Q: A lysine on the target's first helix offers a positive charge at this site, near the tail of the same chain. The target is Caspase recruitment domain-containing protein 18-like from Percomorphaceae, possibly just one domain of it, and the binder is a nanobody.

Target sequence: MAEATLDKIRRDFVERSSKELINQLLDDLFADRILNEGEKDAILEENKSRVDKARCLLDSVKRKGNEASGKMIEHLQRRDPTLSSQLGL

Starting nanobody: QVQLQESGGGLVQAGGSLRLSCAASGGTSSINIMGWFRQAPGKEREFVAASNRNGALTYYADSVRGRFTISRDNAKNTVYLEMNSLKPEDTAVYYCAAGELYLIKEFVRGEELFWGQGTQVTVSS

Predicted complex (target, then binder):
């Protein structure tokens, strides 16, 4: 399941994701209507570090269910194939 | 249910090349990894190569790295295996496999995958 996959990659995603990737994923998920503008803004404004933004993003998407989690994984694979390979995706 | 149809197997001389194809049909929107396994007589089925949905992520067994190339045509739901510099030890039935999982190590375990019927590849010396 996509939710379980997010759990398995969480540590490495949080450690290794770039600020640019996080912003791209937020924009992609907003366009998908998985995140609304308030949620996207909260992730960016309520978390000061890149690591905290990455945690909040991943955990927020996982809470939205399996379909949302799958969309995030697909965007991650498209946006950053190098990181995706390192995560075993 | 997902169905997989392989083609392109056959007899080839050592050092030769073959291109395998696998077309997926029936409920393919949930497939995330496609790839190839092979089984030689008297041996266990082994992983050969896999690719993710968009084809940007590819994985190979050490025994075929540099000689085999996997590619994917999402519009046709088809995965290809180009096999070059073939050796007699590449002789096997090659099986296409598809999985709804995302992680390559889970795909390599070979459980809960959809399987094709297999296509014979024979490499003569």
């Amino acid at each position: 399941m996509a939710e379980a996959t997010l759990d398995k990659i969480r540590r490495d995603f949080v450690e290794r994701s770039s600020k640019e990737l996080i912003n791209q994923l937020l924009d992609d998920l907003f366009a998908d209507r998985i995140l609304n503008e308030g949620e996207k803004d909260a992730i960016l404004e309520e978390n000061k570090s890149r690591v905290d933004k990455a945690r909040c993003l991943l955990d927020s998407v996982k809470r939205k269910g399996n379909e949302a989690s799958g969309k995030m994984i697909e965007h991650l694979q498209r946006r950053d194939p190098t990181l995706s390979s390192q995560l075993g995706l | 249910q997902v169905q997989l149809q392989e083609s392109g197997g056959g007899l080839v001389q050592a050092g030769g090349s073959l291109r395998l194809s696998c077309a997926a049909s029936g409920g393919t929107s949930s497939i995330n990894i496609m790839g190839w396994f092979r089984q030689a007589p008297g041996k266990e089925r082994e992983f050969v190569a896999a690719s993710n949905r968009n084809g940007a992520l590819t994985y190979y067994a050490d025994s075929v790295r540099g000689r085999f190339t996997i590619s994917r045509d999402n519009a046709k739901n088809t995965v290809y295996l180009e096999m070059n510099s073939l050796k007699p030890e590449d002789t096997a039935v090659y099986y296409c496999a598809a999985g709804e999982l995302y992680l390559i190590k889970e795909f390599v375990r070979g459980e809960e995958l959809f399987w094709g019927q297999g296509t014979q590849v024979t490499v003569s010396s």

How do they meet?

A: Every structure and effect on binding here comes from computation rather than experiment. Numbering is sequential along each chain, not by an antibody scheme. That lysine, K8, forms a salt bridge with E106 in the binder's CDR3. In the same loop, Y102 rests against target A2, T5 and I73, L103 meets T5 and K8, and I104 shares a backbone hydrogen bond with G88. In CDR2, L57 covers target Q77, P81 and S84, while Y59 lies against L89 and hydrogen-bonds to its backbone.

Q: What do the binder substitutions Y102F and E106P do?

A: They are predicted to diminish binding greatly, leaving no reliable placement. Proline cannot keep the salt bridge to target K8 and may distort CDR3, but its effect is not separated from that of losing the tyrosine hydroxyl.

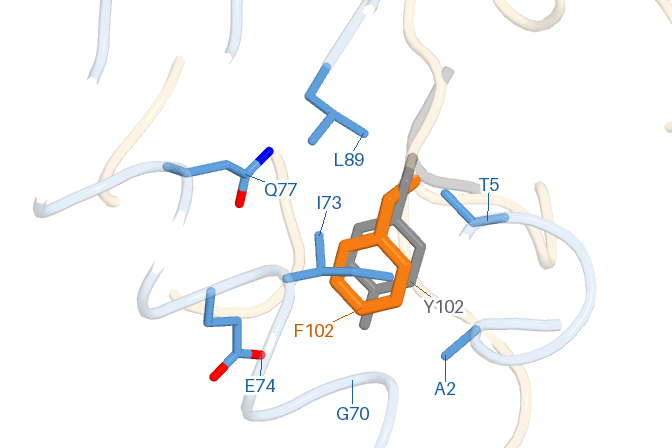
Y102F near target A2, T5 and I73, with the old side chain gray, the new one orange and target residues blue. The close-ups each come from a single predicted structure, whose polar contacts are dashed; the discussion ignores those that don't recur across predictions.

Q: And L103D with I104Y?

A: This design scores far below the start and has no dependable pose. Aspartate removes leucine's nonpolar surface beside target T5 and K8, while tyrosine adds bulk near G88. Either could be responsible.

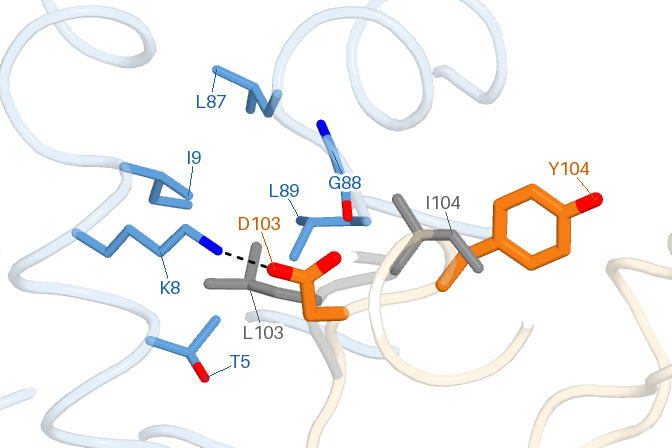
L103D and I104Y beside target T5, K8 and G88.

Q: What about R53Q and L103Y?

A: The modelled interface deteriorates sharply, and the binder's position becomes uncertain. Binder R53 only grazes target E74 beforehand. A ring may fit poorly in leucine's place against target T5 and K8, though the lost charge could also matter.

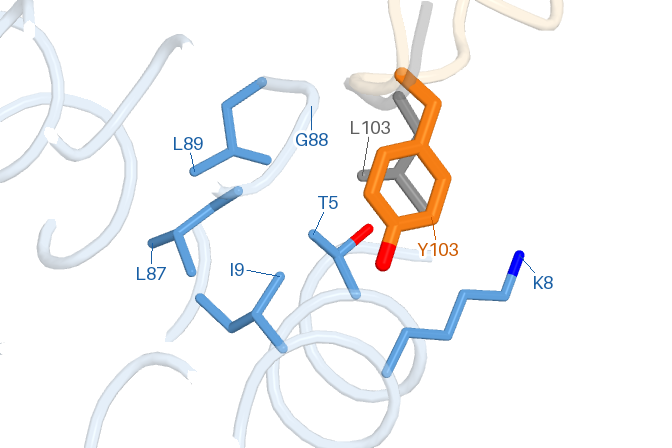
L103Y among target T5, K8, I9 and L89.

Q: How do L57E and Y102F fare?

A: They score below the start. Binder E57 gives up target Q77, P81 and S84 for a hydrogen bond to S85, while F102 keeps A2 and I73 and trades T5 for G70. The new polar contact may not repay the loss of leucine's packing.

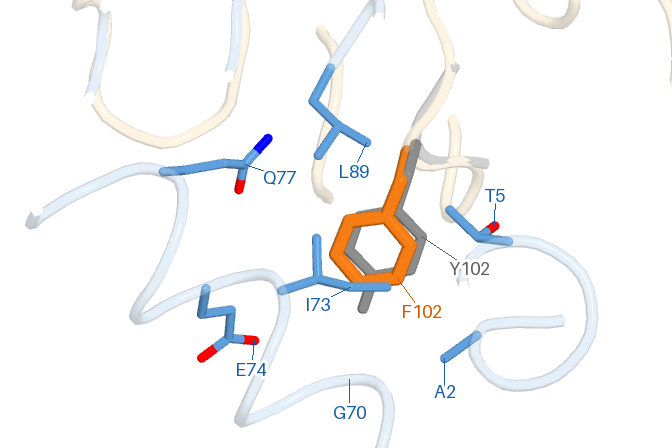
Y102F with target A2, T5, G70 and I73.

Q: What does I104M change?

A: Predicted binding stays about the same. Methionine keeps the backbone hydrogen bond to target G88 but no longer nestles against it, and binder L57 gains contact with target L89. A main-chain bond plausibly tolerates this swap. The substitution is not kept.

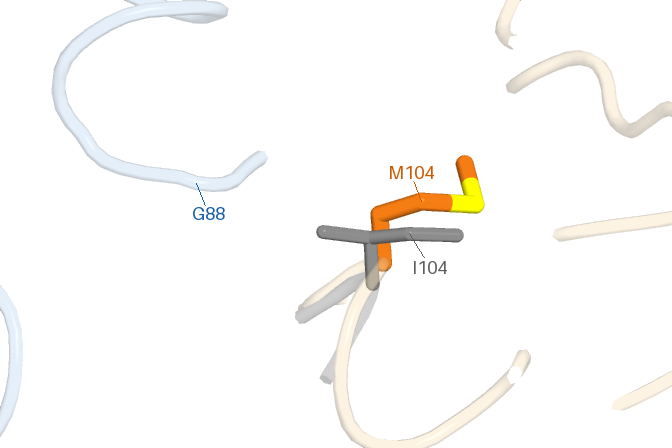
I104M next to target G88.

Q: What happens with Y59H and Y102D?

A: The pair is predicted to diminish binding severely, with no trustworthy pose. The shorter histidine may fail to reach target L89, and aspartate brings a charge to the largely nonpolar patch around target A2 and I73.

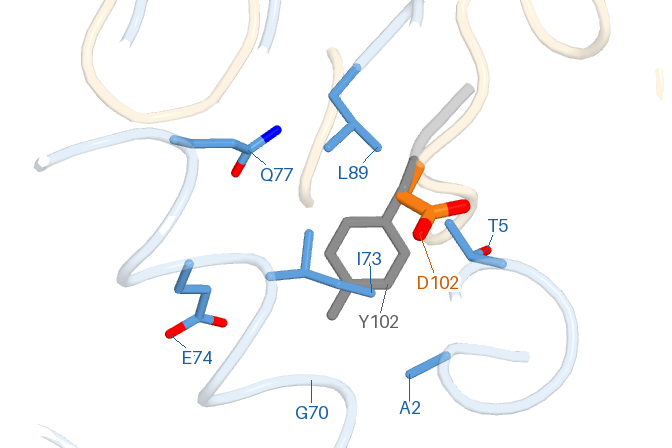
Y102D laid onto the earlier design's pose, near target A2, T5 and I73.

Q: And Y102D alone?

A: It scores far below the start, again without a settled placement, so this substitution is enough to do the damage. The likely cost is replacing a broad ring against target A2, T5 and I73 with a small carboxylate, which target E74 may also repel.

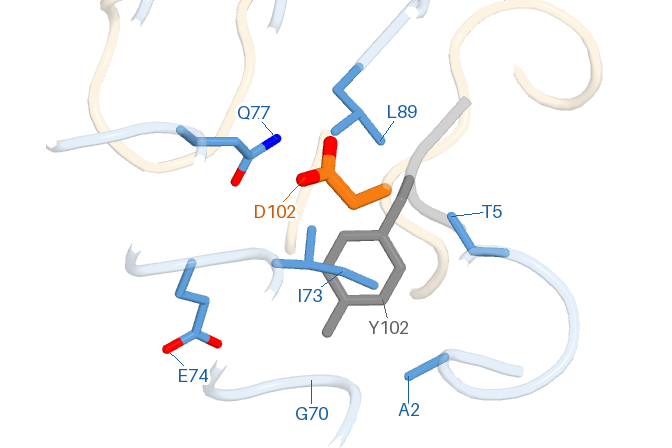
Y102D overlaid on the earlier pose, with target A2, I73 and E74.

Q: How about L57I with E106Y?

A: The design scores about level with the start and is not carried forward. Binder I57 retains target Q77, P81 and S84 and adds S85. Y106 replaces the salt bridge to target K8 with a hydrogen bond, so both positions seem to keep their roles.

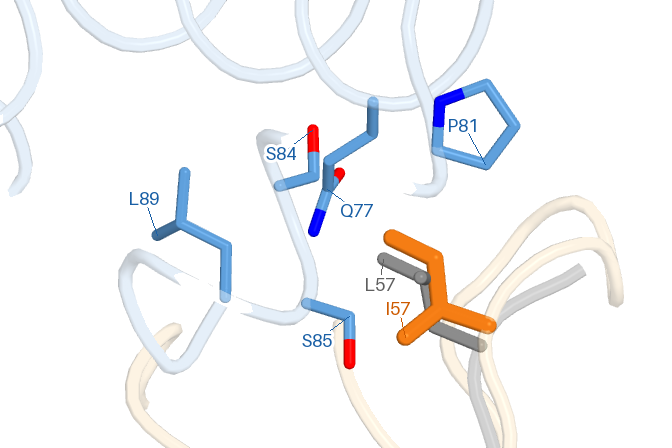
L57I against target Q77, P81, S84 and S85.

Q: What does E100P do in CDR3?

A: It is predicted to boost binding, giving the best design so far. Binder E100 has no steady target contact, and proline merely brushes target M1, so contacts explain little. Proline may steady the loop, or removing the charge may help. P100 is carried forward.

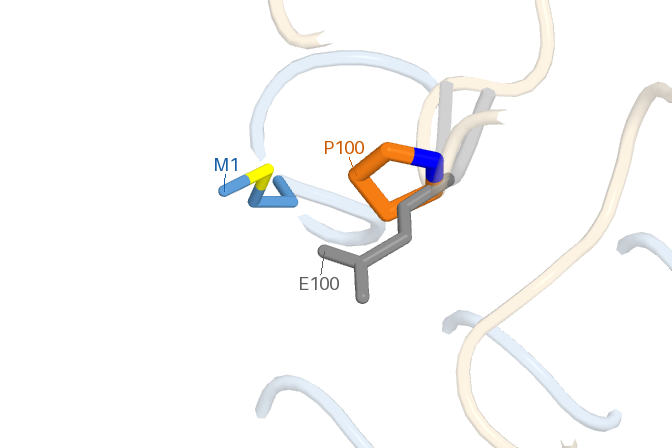
E100P beside target M1.

Q: On that background, what about R53Y?

A: The modelled interface deteriorates. In the P100 design, binder R53 forms a salt bridge with target E74. Tyrosine still leans on that glutamate but cannot pair with its charge, which probably matters. Binder L57 also loses contact with target Q77.

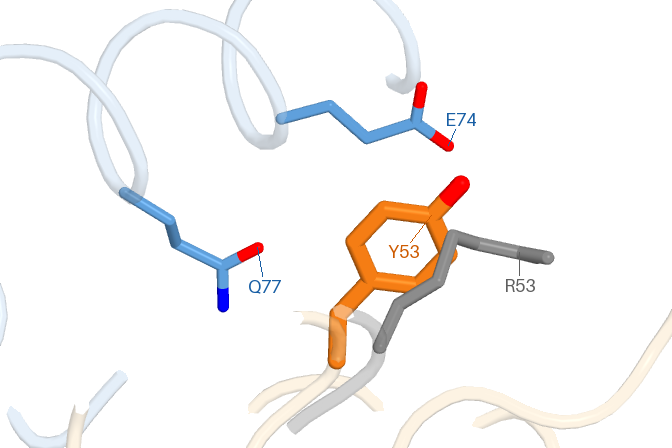
R53Y near target E74 and Q77.

Q: And E106F?

A: It scores far below the best design so far and cannot be placed reliably. Phenylalanine offers target K8 neither glutamate's charge nor a hydrogen bond. Since tyrosine is tolerated here alongside L57I, the lysine appears to need a polar partner.

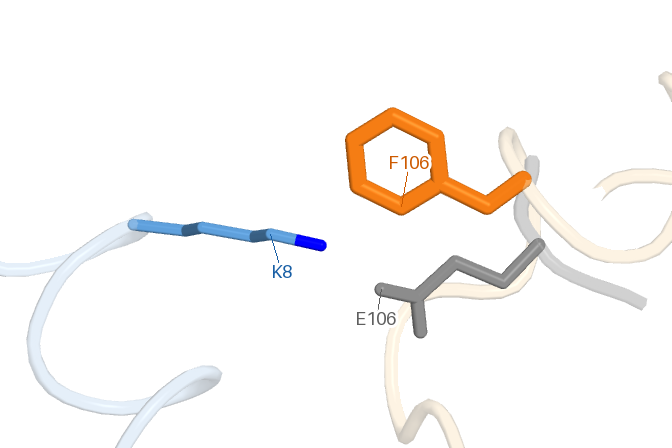
E106F with target K8.

Q: What comes of L57W with Y102F?

A: The modelled interface deteriorates badly. Binder W57 hydrogen-bonds to the backbone of target P81 and contacts P81, T82 and S85, leaving Q77 and S84. F102 keeps target A2 and I73 but loses T5. Binder R53 also loses its salt bridge, and Y59 its hold on target L89, suggesting that the bulky tryptophan displaces CDR2.

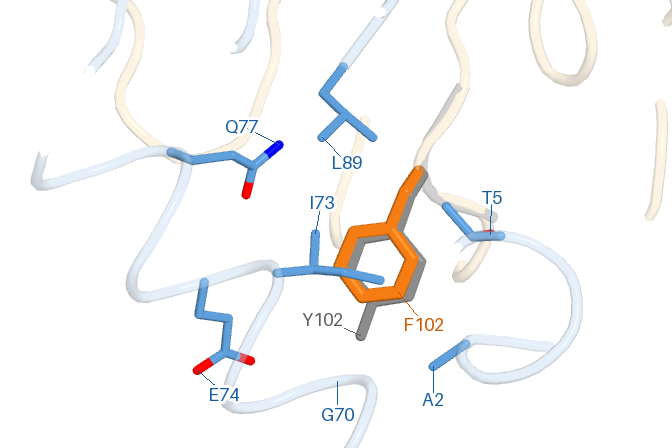
Y102F beside target A2, T5 and I73.

Q: How do Y59L and Y102Q compare?

A: They score far below the best design so far, with no convincing pose. Leucine's side chain cannot hydrogen-bond to target L89, and glutamine is probably too polar for target A2 and I73. Their effects cannot be separated.

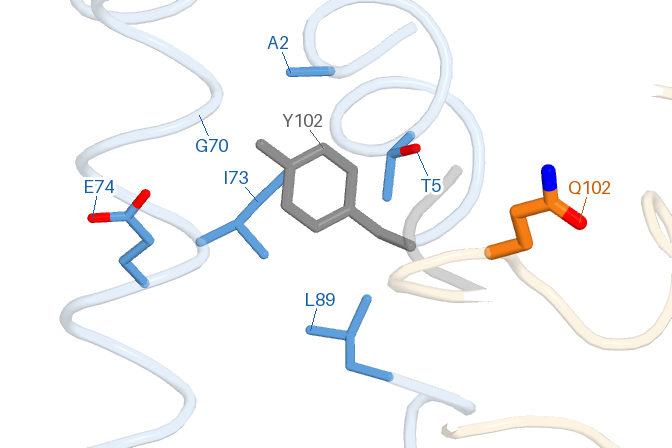
Y102Q near target A2, I73 and L89.

Q: What about N52Y and Y102A?

A: Together they are predicted to diminish binding greatly, and the pose is unresolved. Alanine would leave much of the target's A2, T5 and I73 patch uncovered. Binder N52 only skims target Q77, and a tyrosine there might crowd it.

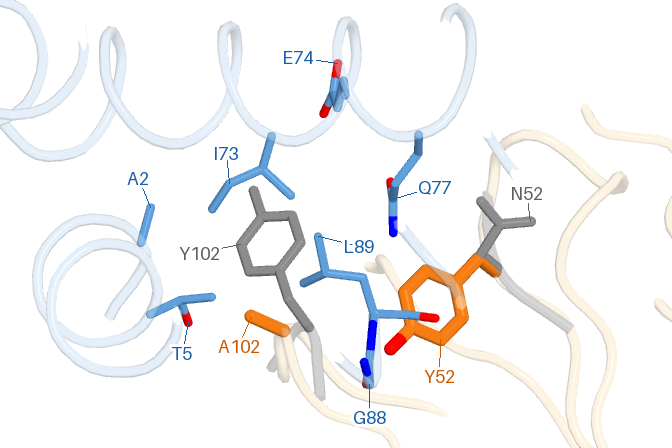
Y102A and N52Y laid onto the earlier pose, with target A2, I73 and Q77.

Q: And N32Y with Y102L?

A: The modelled interface improves, and both substitutions join the best design so far. In CDR1, Y32 lies against target E74, which asparagine hardly reaches. Binder L102 keeps target A2 and I73, though not T5, so a ring appears unnecessary there.

Elsewhere, binder N52 now rests against target Q77 and hydrogen-bonds to it, while N54 bonds to the backbone of target E74. CDR2 may be seating more closely, but neither substitution can take the credit alone.

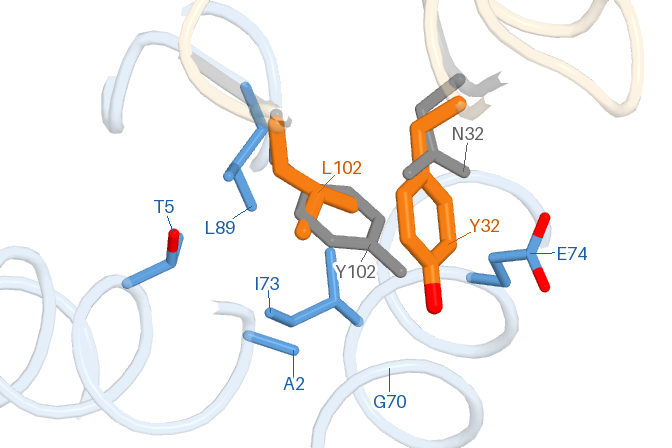
Y102L and N32Y with target A2, I73 and E74.

Q: What does L57H do?

A: It scores far below the best design so far. Histidine still meets target Q77, P81 and S84 and adds a hydrogen bond to the Q77 backbone, so the contacts do not explain the drop. Burying a polar ring may cost more than that bond returns.

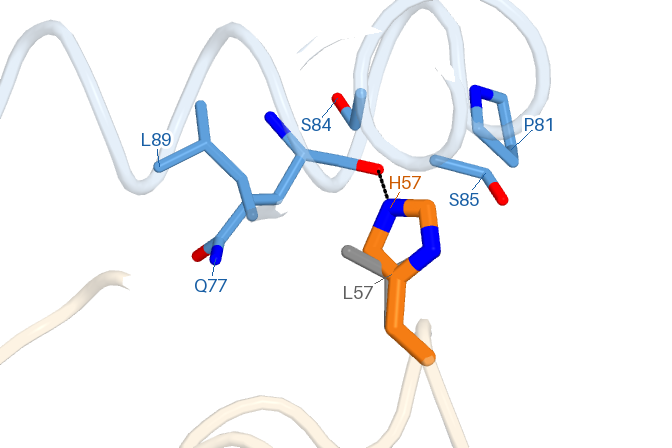
L57H against target Q77, P81 and S84.

Q: Which design is best overall?

A: The one carrying N32Y, E100P and Y102L, which scores far above the start and has a confidently predicted interface.

Its sequence: QVQLQESGGGLVQAGGSLRLSCAASGGTSSIYIMGWFRQAPGKEREFVAASNRNGALTYYADSVRGRFTISRDNAKNTVYLEMNSLKPEDTAVYYCAAGPLLLIKEFVRGEELFWGQGTQVTVSS

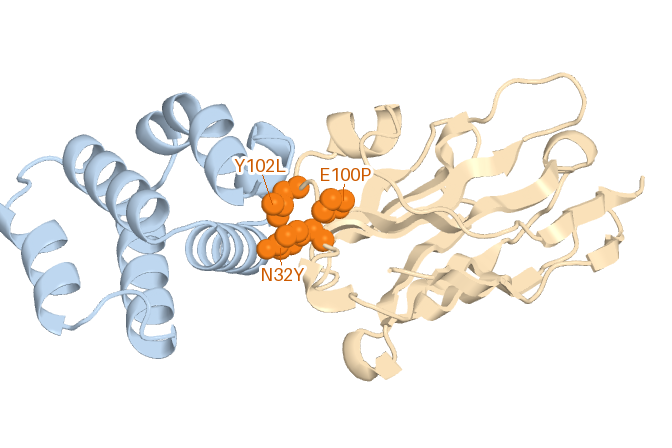
The whole final complex, with the target pale blue, the binder pale orange and the side chains of N32Y, E100P and Y102L as orange spheres.

Q: What does this target want from a binder?

A: The predictions favor medium-sized nonpolar side chains at binder position 102 against target A2 and I73, at 57 against Q77, P81 and S84, and at 103 against T5, K8, G88 and L89. Leucine serves at each.

Around these, they favor matched polar partners: binder E106 for target K8, R53 for E74, N52 for Q77 and N54 for the E74 backbone. The target's tail is held through its backbone by binder Y59 and the main chain of I104. Proline is favored at binder 100 despite little contact, and Y32 over target E74 is favored in combination with L102.

They argue against aspartate at binder 102, histidine at 57, phenylalanine at 106 and tyrosine at 53. Tryptophan or glutamate at 57, alanine or glutamine at 102, and the replacements tried for Y59 and L103 also look unfavorable, although that evidence comes only from paired substitutions.